Sequence changes in a nanobody directed at a DUF4878 domain-containing protein

The target was a bacterial DUF4878 domain-containing protein.

Target sequence: MKKLFLIFILSIPLSFFAQTARDINVIIQKTVDLHALKAYFNDEEKSGDIPIIIINDDKIPNNLIVFKFNKRVKVMSFGEIETFKNMSQKNLDSYFVFEIIEFKGDEVKIKASFRKNEPIAINVSMKKENNDWKIVDSKAG

Starting nanobody, numbered sequentially along the chain: QVQLQESGGGLVQAGGSLRLSCAASGNTLSIATMGWYRQAPGKEREFVAAISASSGALYADSVKGRFTISRDNAKNTVYLQMNSLKPEDTAVYYCASGDGKYWGQGTQVTVSS

All structures and binding outcomes here are computed predictions, with no experimental measurements behind them.

(1) The starting nanobody served as the template for G56P, which replaced a CDR2 glycine that only grazed target F84. The modelled interface improved, and this variant became the template. The proline packed against M76 on a target strand. Its ring probably supplied nonpolar surface that glycine lacked, and it may also have stiffened the loop.

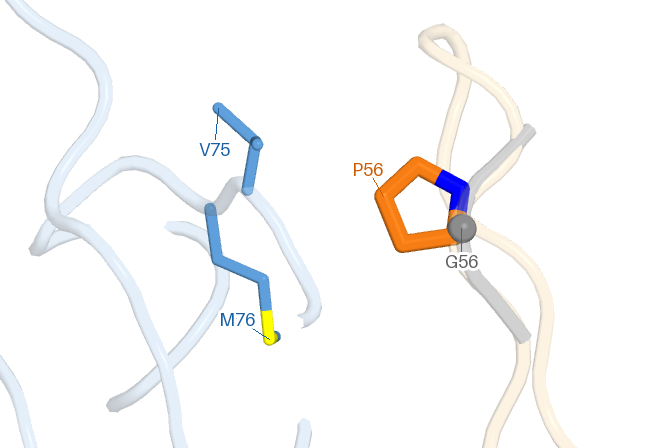
G56P beside target V75 and M76, with the old residue in gray, the new side chain in orange and target residues in blue. Throughout, dashed lines are the polar contacts of just the one model drawn; the text counts only contacts that most of the models share.

(2) T33N changed a CDR1 threonine that rested on the target's helical residues T83 and F84. Predicted affinity fell sharply, and the change was dropped. Asparagine touched the same residues, so the contacts alone did not explain the loss. A polar amide was probably a poorer partner for the F84 ring than the branched, methyl-bearing threonine.

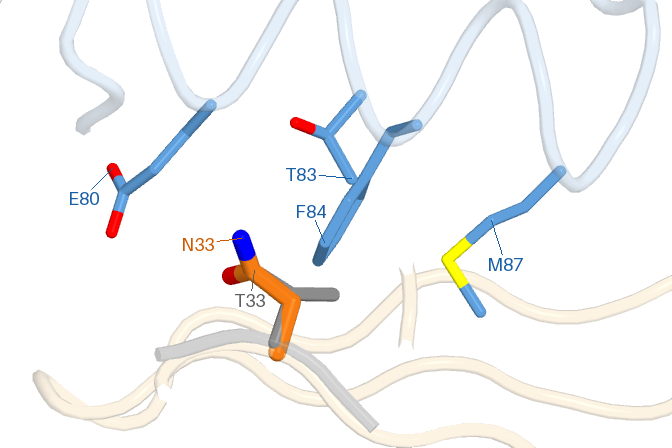
T33N with target E80, T83, F84 and M87.

(3) In CDR2, S54F put an aromatic ring in place of a serine that hydrogen-bonded to target E80. The variant scored far below the template and was not kept. The complex could not be modelled with confidence, leaving the new contacts unknown. Phenylalanine has no hydroxyl to offer the E80 carboxylate, and its bulk may have added to the cost.

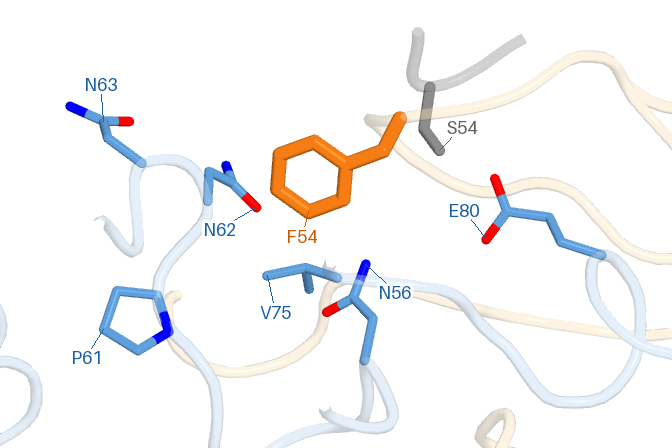
S54F with target N56, P61, N62, N63, V75 and E80.

(4) S54V exchanged the same serine, the partner of target E80, for a small branched hydrocarbon. The predicted effect was strongly negative, and serine stayed. No reliable binding geometry emerged here either. Because valine is much smaller than phenylalanine, loss of the hydrogen bond seemed a likelier shared cause than bulk alone.

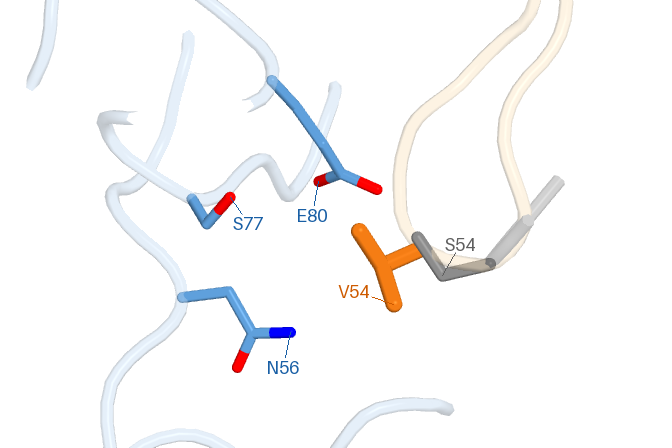
The S54V variant laid onto the template's pose, with target N56, S77 and E80.

(5) A53Y enlarged a CDR2 alanine that had no steady contact with the target. The modelled interface deteriorated, and the template was retained. Tyrosine made no lasting contact either, so the contacts gave no explanation. The large ring may have disturbed the loop between binder S52 and S54, both partners of target E80.

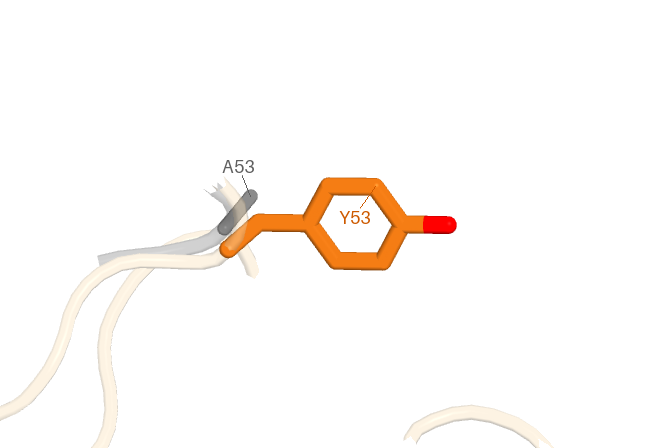
A53Y, with no target residue near enough to be drawn.

(6) S54R replaced the serine hydrogen-bonded to target E80 with a long, positively charged side chain. The change was expected to reduce affinity, though less severely than the hydrophobic replacements, and was discarded. Arginine only brushed target N56 and E80 and formed no salt bridge. Taken together, the results at this position suggested that a short, well-placed hydroxyl mattered more than an opposite charge.

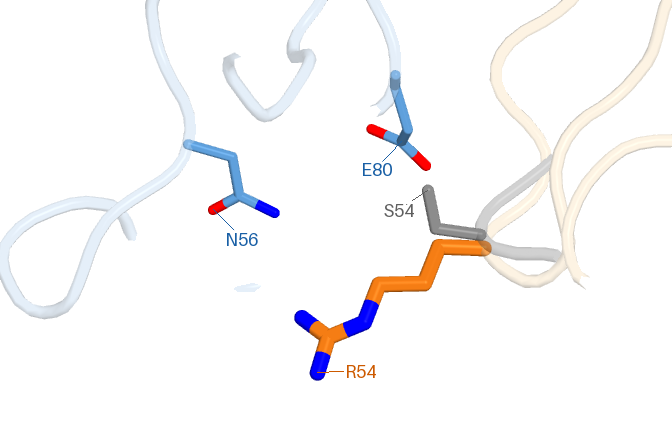
S54R with target N56 and E80.

(7) G35A added a methyl group to a CDR1 glycine in marginal contact with target M87. Predicted affinity fell steeply, so glycine was kept. The variant could not be placed on the target with confidence. One possible reading was that the absence of a side chain left room for M87, which also lay against binder Y37, F47 and A50.

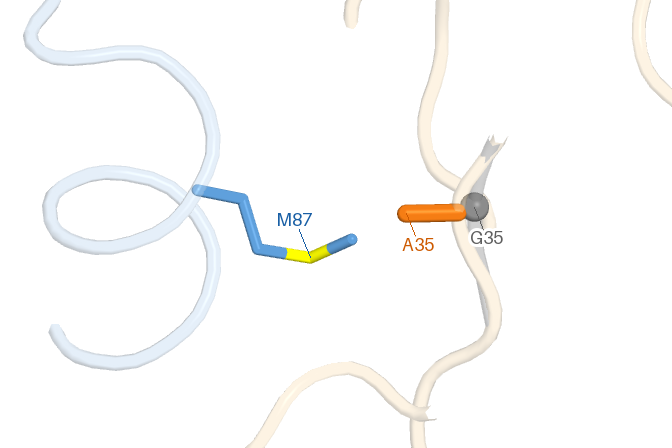
The G35A variant superimposed on the template's pose, with target M87.

(8) T33I substituted isoleucine for the CDR1 threonine lying against target T83 and F84. The variant scored above the template and replaced it. Isoleucine kept both contacts and also packed against target E80. Elsewhere, the backbone of binder Y59 gained a hydrogen bond to target K90, while binder Y37 lost one to the backbone of target M87 and binder S52 stopped packing against E80. Set beside T33N, the result suggested that this face of the helix favored a branched, nonpolar side chain.

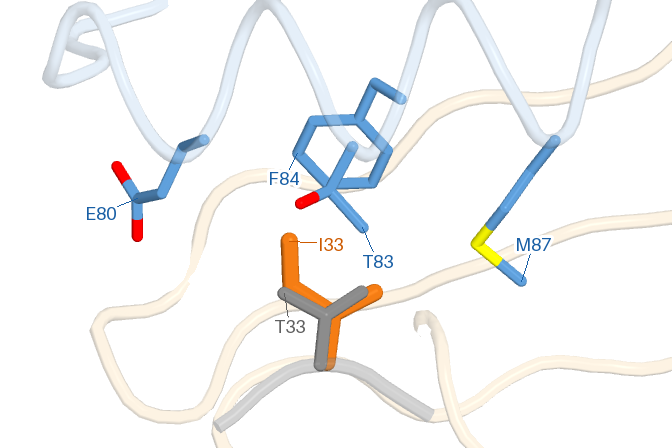
T33I with target E80, T83, F84 and M87.

(9) I33V in CDR1 and P56N in CDR2 were made together. The isoleucine had contacted target E80, T83 and F84, and the proline had contacted M76. Predicted affinity was essentially unchanged, and neither change was adopted. Valine held T83 and F84 but not E80, while the asparagine hydrogen-bonded to target E80 and the V75 backbone and lay against F84. Binder S52 shifted its packing from F84 to E80. New polar bonds may have offset lost packing, but the two effects could not be separated.

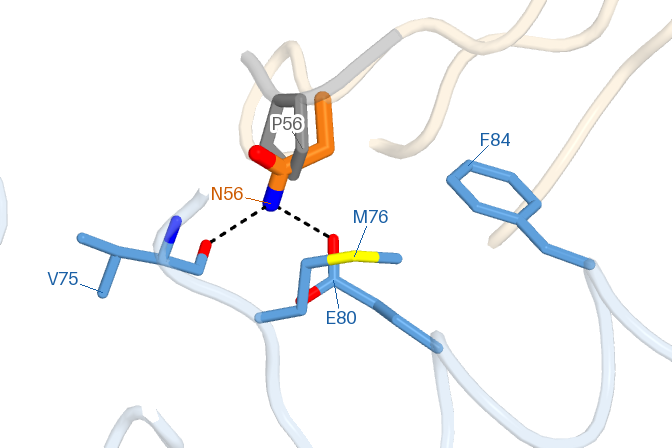
P56N with target V75, M76, E80 and F84.

(10) L58W enlarged a CDR2 leucine that sat against target F84 and the target loop residues K90 and L92. The modelled interface deteriorated markedly, and leucine remained. Tryptophan kept those partners and reached target P51, K74 and M76 as well, but binder P56 lost its contact with M76. The indole may have crowded the proline aside, so that touching more of the target came with a poorer fit.

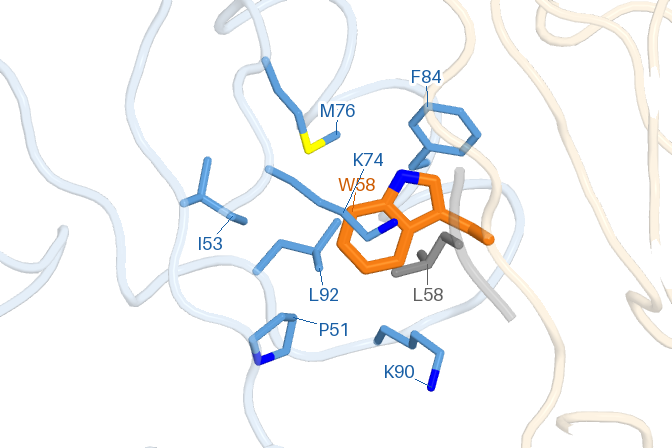
L58W with target P51, I53, K74, M76, F84, K90 and L92.

(11) G35D introduced an acidic side chain at the CDR1 glycine that lightly touched target M87. The predicted effect was strongly negative, and the template stood. As with alanine, no dependable model of the complex was obtained. Both results were consistent with a lack of space, perhaps compounded here by placing a charge beside a nonpolar methionine.

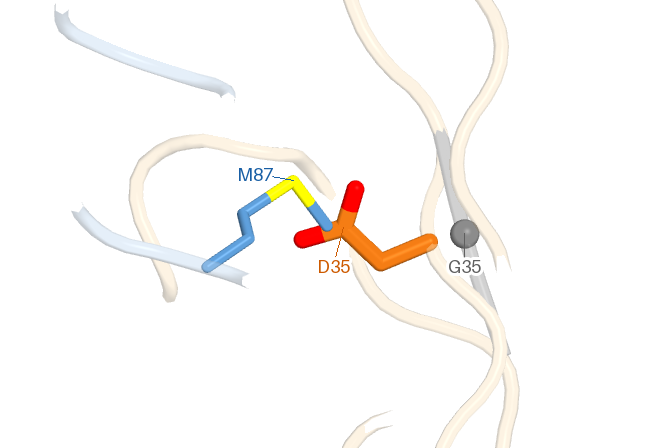
The G35D variant overlaid on the template's pose, with target M87.

(12) S52G and A57G removed two CDR2 side chains. The serine had hydrogen-bonded to target E80 and packed against F84, and the alanine's backbone had hydrogen-bonded to target K74. The variant scored below the template and was set aside. G52 only skimmed E80 and F84, whereas G57 kept the backbone bond. Binder S55 took over from S54 in bonding to E80, and binder P56 moved from target M76 to K74. The missing hydroxyl or a looser loop could have been responsible, and neither change was tested alone.

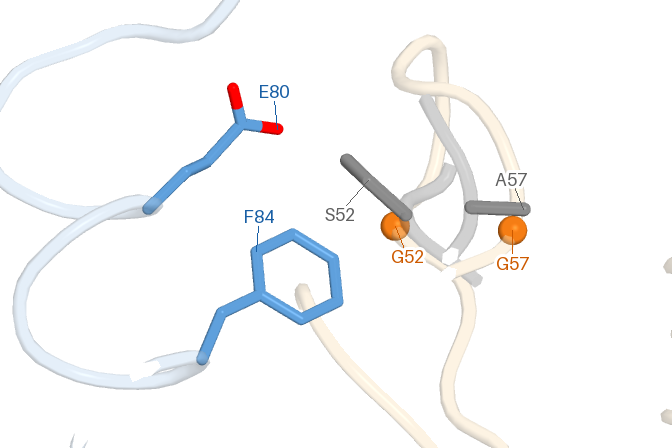
S52G and A57G with target E80 and F84.

(13) A50M lengthened a CDR2 alanine that was tucked against target F84 and M87. This was expected to reduce affinity greatly, and it was not carried forward. The binding geometry was too uncertain to assign new contacts. Alanine probably already filled the space available against the helix, leaving nowhere for a longer side chain to go, even a hydrophobic one.

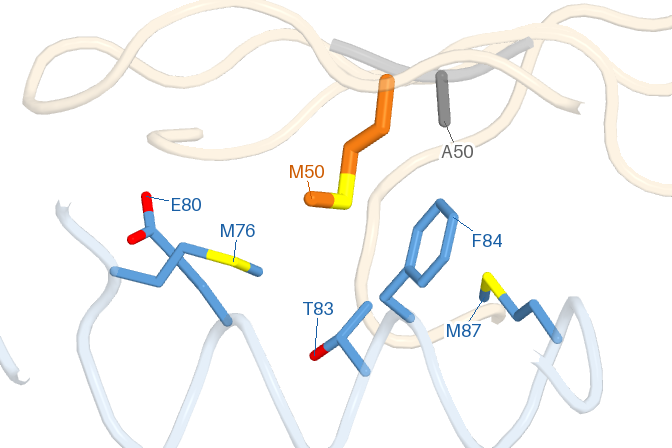
A50M with target M76, E80, T83, F84 and M87.

(14) A53S and A57E altered two CDR2 alanines, the first without a steady target contact and the second bonded through its backbone to target K74. Predicted affinity rose, and both changes entered the template. S53 still had no steady partner, and E57 kept the backbone bond. Binder S52 lost its packing against target F84, and binder Y59 its backbone bond to target K90, so the contacts did not account for the gain. Attraction between the glutamate and K74, or better solvation of the loop, was possible, but no salt bridge appeared and neither change could be credited alone.

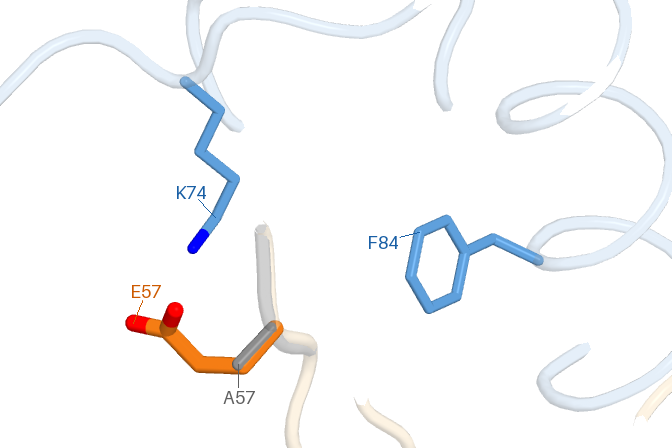
A57E with target K74 and F84.

(15) L58I moved the branch point of the CDR2 side chain that contacted target F84, K90 and L92. The variant scored about level with the template, which kept its leucine. Of those partners, isoleucine retained only F84. This suggested that nonpolar contact with the aromatic ring mattered more here than contact with the target loop.

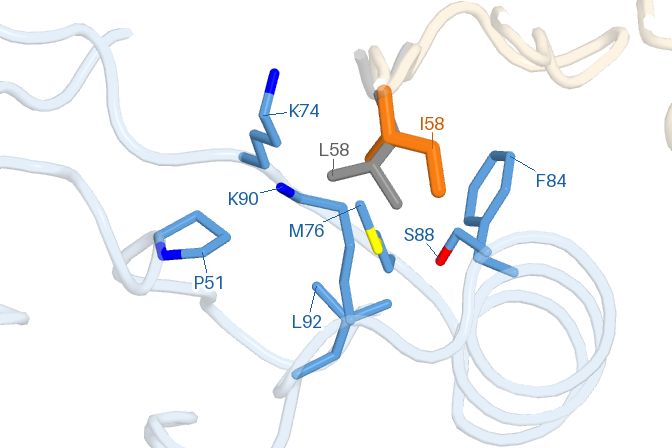
L58I with target P51, K74, M76, F84, S88, K90 and L92.

(16) E57T replaced the CDR2 glutamate whose backbone hydrogen-bonded to target K74. The predicted effect was neutral, and glutamate stayed in the template. Threonine made the same bond, which involves no side-chain atom of the binder. The negative charge therefore seemed dispensable, weakening an electrostatic explanation for variant 14.

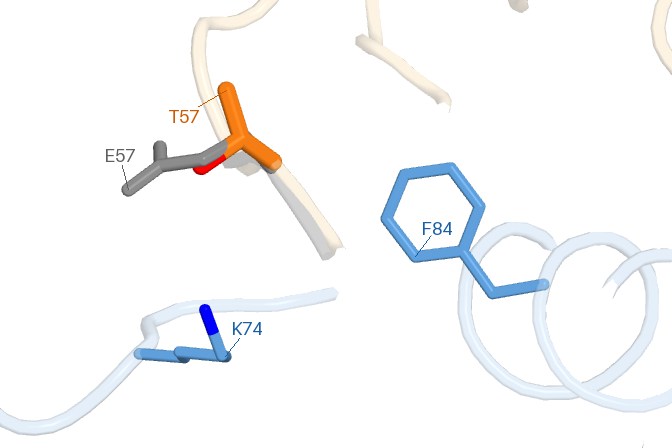
E57T with target K74 and F84.

The best design overall was variant 14, which carried T33I, A53S, G56P and A57E. It scored far above the starting nanobody, and its interface was predicted with confidence.

Final sequence: QVQLQESGGGLVQAGGSLRLSCAASGNTLSIAIMGWYRQAPGKEREFVAAISSSSPELYADSVKGRFTISRDNAKNTVYLQMNSLKPEDTAVYYCASGDGKYWGQGTQVTVSS

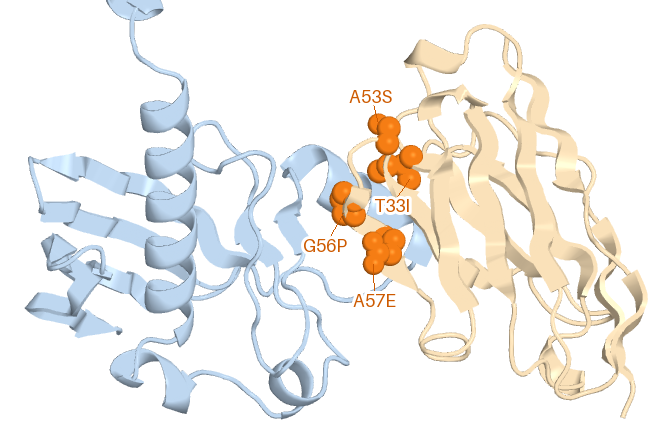
The final complex, with the target in pale blue, the binder in pale orange and side chains that differ from the start as orange spheres.

The predictions favored a binder that fitted closely around the target's helical F84 and M87 with mostly nonpolar side chains. Binder I33, A50, P56 and L58 surrounded F84, while A50 and the framework residues Y37 and F47 met M87. Position 33 favored a branched hydrophobic residue, and position 58 accepted leucine or isoleucine. Proline at 56 added contact with target M76, although asparagine was tolerated there alongside I33V. Polar contacts completed the site. Binder S52 and S54 hydrogen-bonded to target E80, with the evidence for serine clearest at 54, and the backbone at 57 bonded to target K74 with every residue tried. In the framework, which was not varied, D61 formed a salt bridge with target K90, and K64 bonded to the backbone of target G48 despite lying near the like charge of K90.

The predictions disfavored adding a side chain at binder position 35, placing asparagine at 33, replacing the serine at 54, and putting glycine at both 52 and 57. They also went against added bulk, whether methionine at 50, tyrosine at 53 or tryptophan at 58. The favored combination was snug nonpolar packing on F84, room for M87 and short hydroxyl side chains facing E80.